The target is primosomal replication protein N from Ectothiorhodospiraceae, a bacterial protein of the kind that helps restart stalled DNA replication. Its site is a patch of β-strands and adjoining loops, where nonpolar side chains sit among charged and polar ones.

Target sequence: MSDGQTSNRVIFTGVLVDRVSLRESPAGIPIARFALDHQSAQSEAGVPRSQMLRVGVRAAGKALCQGLDRLPAGTPLEVRGYLARSDQREDYKLILCAKRITRLDTTEESHQE

The starting design is a helical minibinder of 81 residues: SVREIIRRLARLFKRSPLAAIMSFMYRLPNDDSPEVREVVDGLVKGPKKGIVRLAVDFVLKMSKDEDVKRFAKVMLELLNQ

Folding the sequences together gives this model.
């Protein structure tokens, strides 16, 4: 654990909603933004409950962003990362900040920070 | 190709059926090929049609893509037969 007594780690899977938006920061660092659609069944007090959500993802850096803009919509992905605020002006709007992105419909494509 | 997409998603279906079904619907909503029709028929009549219904419900509630929603409506009609 990098910070000892605190944890902010998410493993999330979903399907790519639209093509990845790729931009550069003012410092020239590539920034990718995209959304994943996720559905799962989770047990709450012994009762299955369907979960349906769309999660925004941000990825930064050359290694992590390589090739993301070539993924077609619908590509199934796993993202490992942490949660952060999406916009400093909105208190509870979250974004998933990626540290690792893995394509689930192939055997070998994974991107890491 | 359609056949390659279906083959890859069939492999994913074994371990993550919801993700595979959603990916199928997002990638091939306008494809009229016999291969896609066979997949649809197998899904709506198969042992995991309850999971298919969950994916269809998700698309109808969450998607803003009119082609994907239309595909979901067709699948819903087939599920309700």
């Amino acid at each position: 654990m990098s910070d000892g007594q605190t944890s902010n780690r998410v493993i999330f899977t979903g399907v790519l909603v639209d093509r990845v938006s790729l931009r550069e920061s003012p410092a020239g660092i590539p920034i990718a933004r995209f959304a994943l659609d996720h559905q799962s069944a989770q047990s709450e007090a012994g009762v299955p409950r369907s979960q349906m959500l769309r999660v925004g993802v941000r990825a930064a850096g050359k290694a992590l962003c390589q090739g993301l803009d070539r993924l077609p919509a619908g590509t199934p992905l796993e993202v490992r990362g942490y949660l952060a605020r999406s916009d400093q002006r909105e208190d509870y709007k979250l974004i998933l900040c990626a540290k690792r992105i893995t394509r689930l419909d192939t055997t070998e494509e994974s991107h890491q920070e | 190709s359609v056949r390659e997409i279906i083959r890859r998603l069939a492999r994913l279906f074994k371990r993550s059926p919801l993700a595979a079904i959603m990916s199928f619907m997002y990638r091939l909503p306008n494809d009229d090929s016999p291969e896609v029709r066979e997949v649809v028929d197998g899904l709506v009549k198969g042992p995991k049609k309850g999971i298919v219904r969950l994916a269809v419900d998700f698309v109808l509630k969450m998607s803003k893509d009119e082609d994907v929603k239309r595909f979901a409506k067709v699948m819903l009609e087939l599920l309700n037969q």

All structures and binding effects described here are computed, and none has been measured.

The starting binder uses three helices. On helix 1, Arg8, Leu12 and Arg15 meet the target's Pro76 and the stretch from Arg103 to Thr106. On helix 2, Met22, Ser23, Tyr26 and Arg27 cover the target's Val15, Asp37, Gly74 and Pro76. On helix 4, Phe58 and Met62 lie against the strands carrying the target's Asp37, Gln39 and Met52 to Arg54. Each candidate is made from the best design so far and compared with it, and changes always refer to binder residues.

The first candidate, Phe58→Tyr, scores below the starting design. Phe58 packs against the target's Asp37, Gln39 and Met52. The tyrosine adds a hydrogen bond to Asp37 but loses Gln39, and the binder's Tyr26 stops packing against Asp37. The new bond apparently does not repay the lost packing, and the change is dropped.

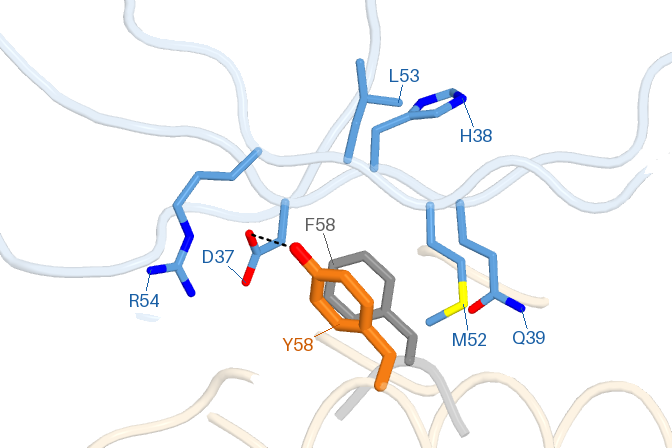
Phe58→Tyr near Asp37, Gln39 and Met52, with the old side chain in gray, the new one in orange and target residues in blue. Throughout, dashed lines are the polar contacts of just the one model drawn; a bond that most other predictions lack is treated as absent in the text.

With Met22→Gln/Phe58→Asn/Lys73→Arg, predicted binding is improved. Gln22 keeps the methionine's contacts with the target's Val15 and Asp37. Asn58 gives up Asp37 but still touches Gln39 and Met52, and it hydrogen-bonds to Gln39, a natural partner for another amide. Position 73, on helix 5, has no steady target contact with either side chain. Elsewhere, the binder's Leu18, Arg27 and Met62 gain packing, while its Leu54 loses a backbone hydrogen bond to Gln39. No single change can take the credit, and all three are carried forward.

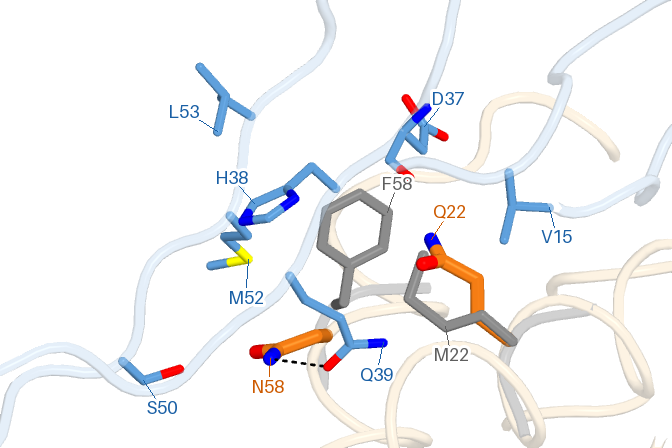
Met22→Gln and Phe58→Asn with the target's Val15, Asp37, Gln39 and Met52.

Leu18→Thr/Arg27→Ile/Ala55→Leu scores far below the best design so far. The smaller Thr18 holds on to the target's Gln39 but loses Ser40, and Ile27 keeps Gly74 but loses Pro72. Leu55 packs against Gln39, which the alanine only grazes, while the binder's Met62 comes away from Asp37. Reduced coverage by helix 2 may outweigh the gain at position 55.

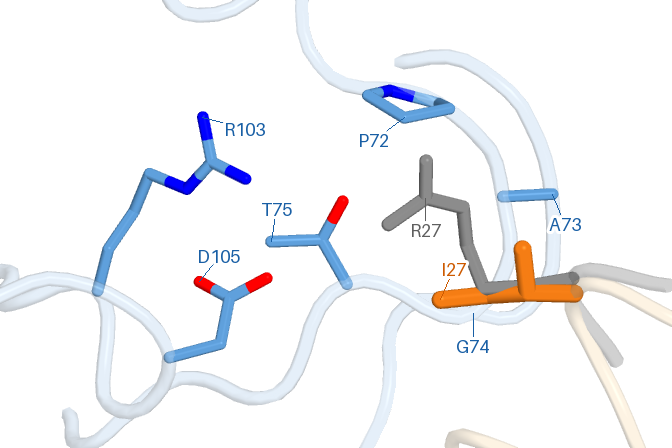
Arg27→Ile beside the target's Pro72, Gly74 and Arg103.

Ser23→Asp/Leu54→Met/Lys64→Pro is predicted to be very harmful, and the binder can no longer be placed reliably. Ser23 normally donates a hydrogen bond to the backbone of the target's Gly74 and rests against Pro76. Aspartate is a poor substitute as a donor and would bring a charge into this close contact. Leu54 hardly touches the target, and Lys64 lies in a loop near the target's Arg54, where proline would restrict the backbone. The serine's loss is a plausible cause, though it is not isolated.

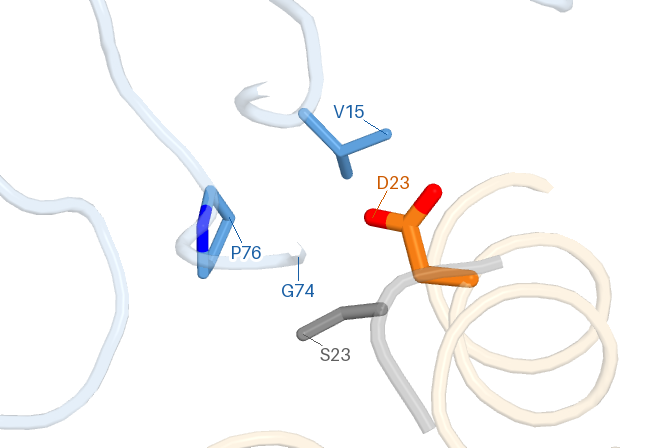
Ser23→Asp with the target's Val15, Gly74 and Pro76.

Met62→Asn greatly reduces predicted binding. The methionine reaches from helix 4 to pack against the target's Asp37 and Met52, whereas the variant has no dependable modelled position. Asparagine is shorter, more polar and less suited to a helix. Since this is the only change, it suggests that the position needs a long, nonpolar side chain.

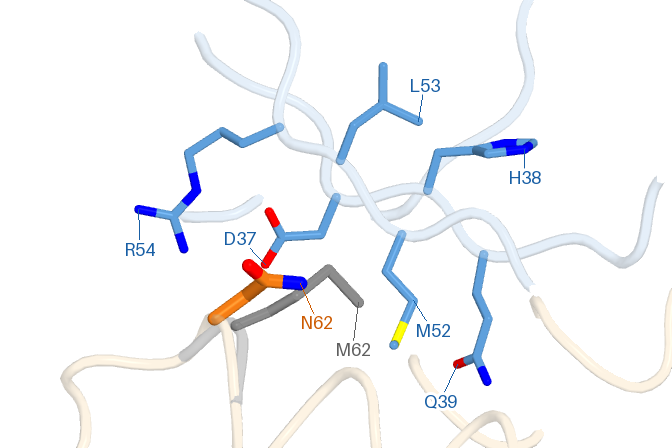
Met62→Asn near the target's Asp37, Met52 and Leu53.

The candidate Leu18→Thr/Ser23→Met/Tyr26→Trp scores far lower than the best design so far, with its placement uncertain. Tyr26 ordinarily lies across the target's Val15, Asp37 and Gly74 and hydrogen-bonds to Asp37. Tryptophan is bulkier and lacks that hydroxyl, Met23 cannot make the serine's bond to Gly74, and Thr18 offers less surface to Gln39. Two larger side chains a turn apart may crowd helix 2 off the target.

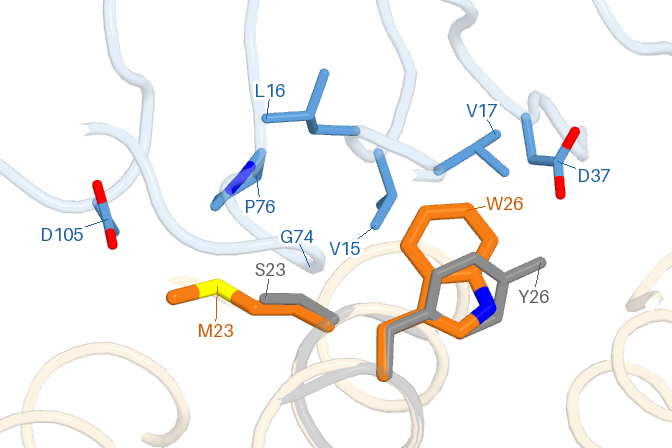
Ser23→Met and Tyr26→Trp, laid onto the earlier design's pose, near the target's Val15, Asp37, Gly74 and Pro76.

Ala19→Leu is predicted to be helpful. The alanine, on helix 2, only brushes the target's Val15, while leucine reaches Gly14, Pro76 and Leu104. It seems to fill unused space over a nonpolar patch, next to where the binder's Leu12 already sits. The binder's Gln22 also trades its packing on Asp37 for a hydrogen bond to that residue's backbone. This candidate becomes the best design so far.

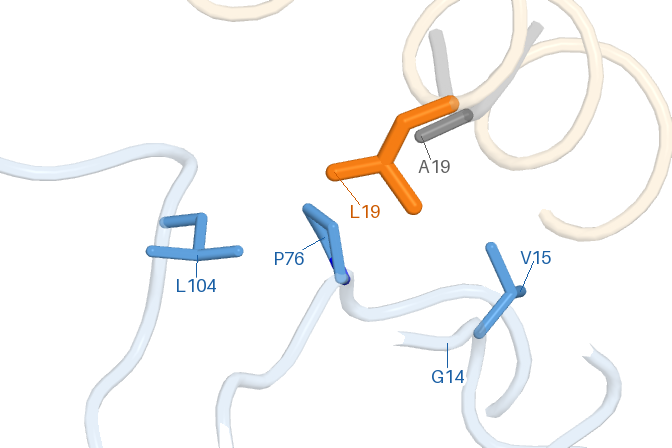
Ala19→Leu with the target's Gly14, Val15, Pro76 and Leu104.

Predicted binding falls sharply with Leu12→Tyr/Arg27→Tyr/Lys61→Asp, and no trustworthy complex emerges. Each change replaces a packing residue: Leu12 against the target's Pro76 and Leu104, Arg27 against Pro72 and Gly74, and Lys61 against Met52. Rigid rings may fit poorly where the first two lie, and aspartate lacks the long carbon chain of lysine. Their separate effects are unknown.

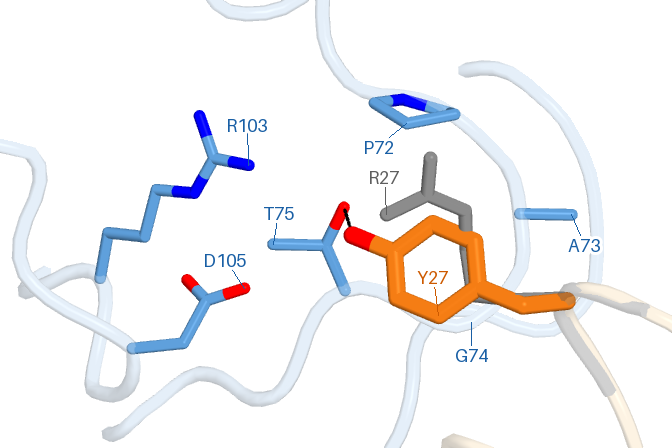
Arg27→Tyr beside the target's Pro72, Gly74 and Asp105.

Leu18→Pro/Ser23→Pro/Tyr26→Phe also scores far below the best design so far and leaves the binding mode unresolved. Proline has no backbone NH for helical hydrogen bonding, so two of them could distort helix 2. The changes also remove the hydroxyls with which Ser23 and Tyr26 bond to the target's Gly74 and Asp37. With so much altered, little can be said about phenylalanine itself.

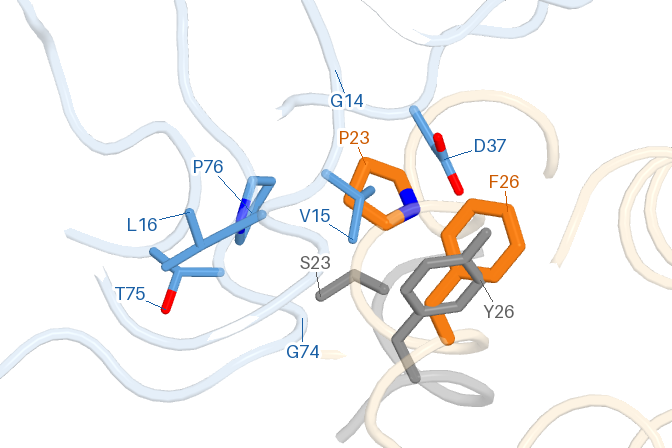
Ser23→Pro and Tyr26→Phe, laid onto the earlier design's pose, with the target's Val15, Asp37, Gly74 and Pro76.

For Tyr26→Ser/Arg27→Leu/Ala55→Val, predicted binding is much reduced. Ser26 only skims the target's Val15, Ala73 and Gly74, and both the packing and the hydrogen bond at Asp37 are gone. Leu27 keeps the arginine's contacts with Pro72 and Gly74, and Val55 stays marginal at Gln39. The binder's Gln22 gains Gln39, but its Lys61 and Met62 lose packing. The missing ring is the likeliest explanation, since a hydroxyl on so short a side chain cannot span the same surface.

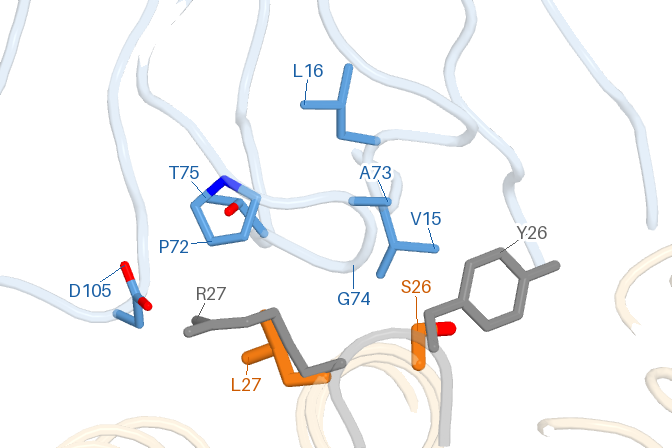
Tyr26→Ser and Arg27→Leu near the target's Val15, Pro72 and Gly74.

Leu9→Asn/Gln22→Glu/Tyr26→Pro is predicted to do great harm, and the binder finds no convincing position. Leu9 scarcely meets the target's Asp105, so a polar replacement may matter more to the binder's own fold. Glu22 would put a negative charge where glutamine bonds to the backbone of the acidic Asp37. Pro26 removes the tyrosine's contacts and may bend the helix. Any of these could contribute.

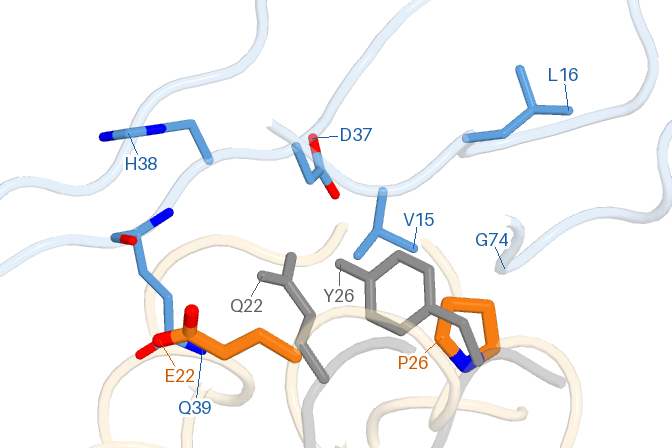
Gln22→Glu and Tyr26→Pro, laid onto the earlier design's pose, near the target's Val15, Asp37 and Gly74.

Arg8→Lys leaves predicted binding about the same. The arginine, on helix 1, touches the target's Asp105 and Thr106 and sits near the like-charged Arg103. Lysine keeps only the Asp105 contact, so less packing may be offset by less repulsion. Arg8 is retained.

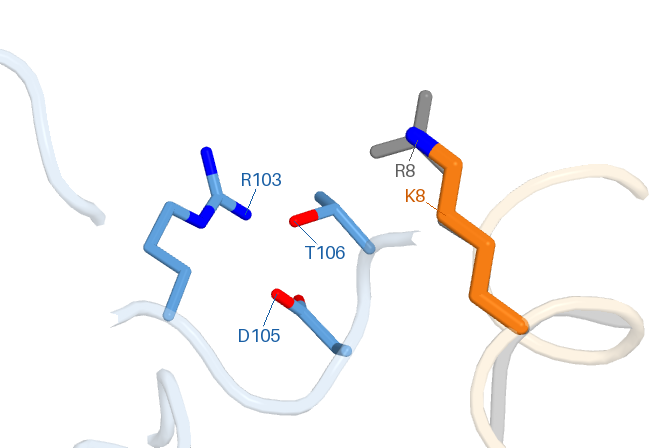
Arg8→Lys with the target's Arg103, Asp105 and Thr106.

Leu18→Ile/Arg27→Lys/Asn58→Glu scores far below the best design so far. Ile18 packs against the target's Gln39 just as leucine does. Lys27 forms a salt bridge with Asp105 but loses Pro72 and remains near Arg103. Glu58 keeps the asparagine's packing and its hydrogen bond to Ser50, but loses the one to Gln39. The binder's Ala55 gains a backbone bond to Gln39, and its Met62 leaves His38. These modest shifts do not fully explain so large a drop, though an added negative charge on the face that meets Asp37 may play a part.

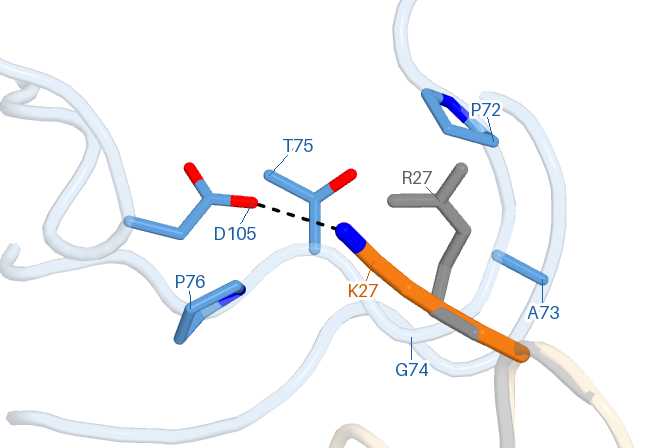
Arg27→Lys beside the target's Pro72, Gly74 and Asp105.

On its own, Arg27→Ala is predicted to be harmful. Arginine lies along the target's Pro72 and Gly74, whereas alanine makes only glancing contact with Ala73 and Gly74. The long side chain therefore appears to be worth having despite its closeness to the positive charge of the target's Arg103.

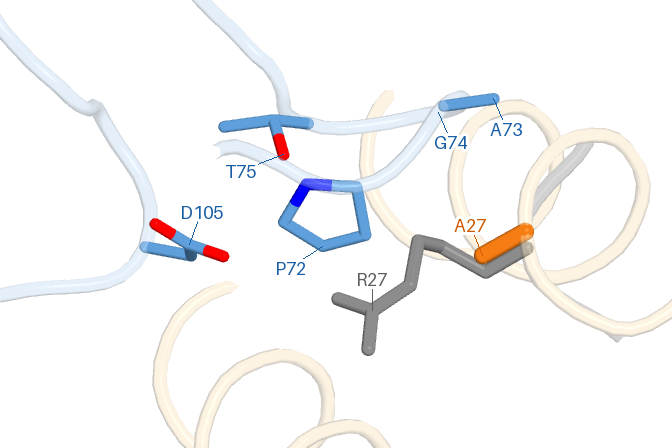
Arg27→Ala near the target's Pro72, Ala73 and Gly74.

Asp41→Glu is predicted to be harmless, with no clear benefit. This position on helix 3 has no lasting contact with the target before or after, and the charge is conserved. The change is not kept.

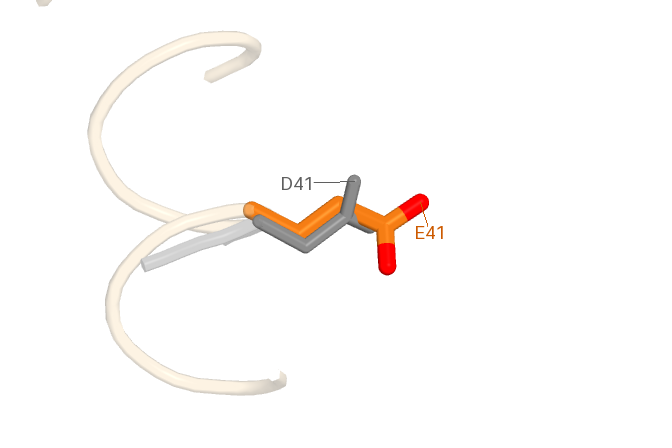
Asp41→Glu, with no target residue close enough to be drawn.

With Ser23→Pro/Tyr26→Arg/Lys64→Met, predicted binding is greatly reduced and the complex is poorly defined. Pro23 removes the hydrogen bond to the target's Gly74 and may kink helix 2. Arg26 could in principle pair with Asp37, but it has no aromatic ring to lay over Val15. Met64 removes a like charge near the target's Arg54, yet any benefit is too small to rescue the combination.

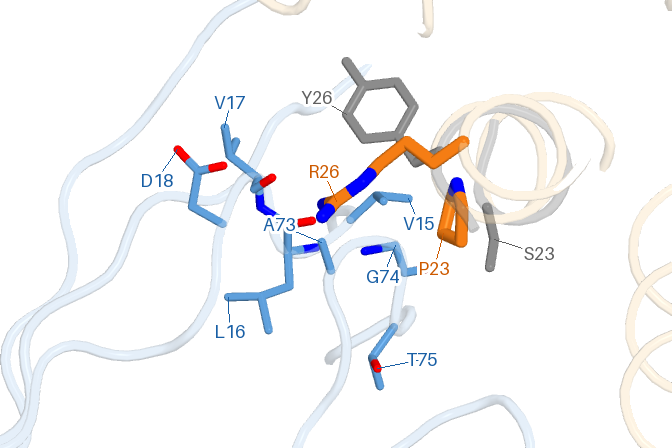
Ser23→Pro and Tyr26→Arg, laid onto the earlier design's pose, near the target's Val15, Val17 and Gly74.

Arg15→Asn/Leu18→Ile/Leu54→Met scores above the best design so far. The binder's Arg15 no longer has a steady target contact by this stage, and Asn15 makes none. Ile18 keeps the packing against the target's Gln39, and Met54, like leucine, just brushes Gln39 and Ser50. The binder's Ala55 gains a backbone hydrogen bond to Gln39, while Gln22 loses its bond to Asp37 and Met62 loses His38. The contacts do not account for the gain. All three changes are kept, and the presence of Ile18 and Met54 here suggests that their companions caused the earlier drops.

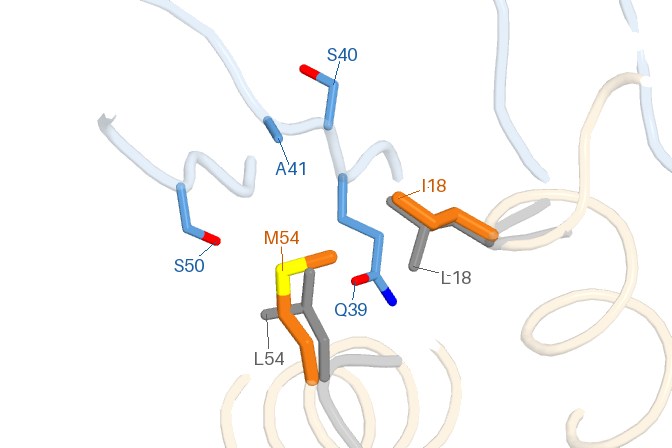
Leu18→Ile and Leu54→Met with the target's Gln39, Ser40 and Ser50.

This last candidate is the best overall. It carries Arg15→Asn/Leu18→Ile/Ala19→Leu/Met22→Gln/Leu54→Met/Phe58→Asn/Lys73→Arg, scores far above the starting design and has a confidently predicted interface.

Final sequence: SVREIIRRLARLFKNSPILAIQSFMYRLPNDDSPEVREVVDGLVKGPKKGIVRMAVDNVLKMSKDEDVKRFARVMLELLNQ

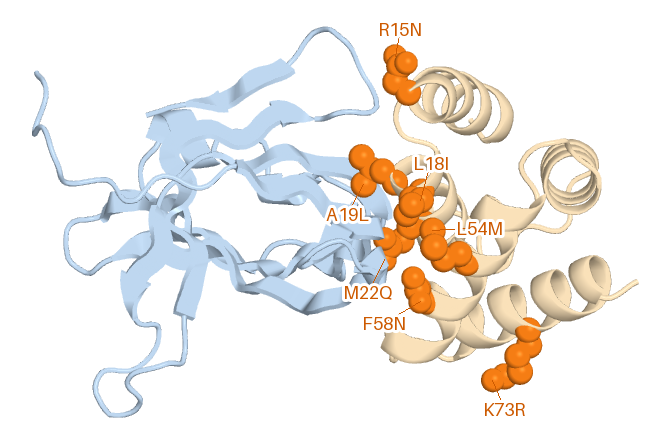
The final complex, with the target in pale blue, the binder in pale orange and the side chains that differ from the start as orange spheres.

The predictions favor a binder that lays an intact helix 2 across the target's Val15, Asp37, Gly74 and Pro76. On that helix they favor a leucine at position 19 to cover Gly14 and Pro76, alongside Leu12 from helix 1, and a long arginine at 27 that packs against Pro72 and Gly74 and can pair with Asp105. Single changes support the choices at 19 and 27. They also favor a small hydrogen-bond donor at 23 for the Gly74 backbone and a tyrosine at 26 that both packs and bonds to Asp37. Every candidate altering either scores far lower, although always with other changes present.

On helix 4, the predictions favor a long, nonpolar methionine at 62 against the target's Asp37 and Met52. Neutral amides at 58 and at helix 2's position 22 suit the surface around Gln39, though they are introduced only in combination. Conservative swaps at 8 and 41 make little predicted difference. The changes to avoid are shortening 27 or 62, tyrosine at 58 and, on the less direct evidence of combined changes, prolines in helix 2, extra bulk at 23 and new acidic side chains at the interface.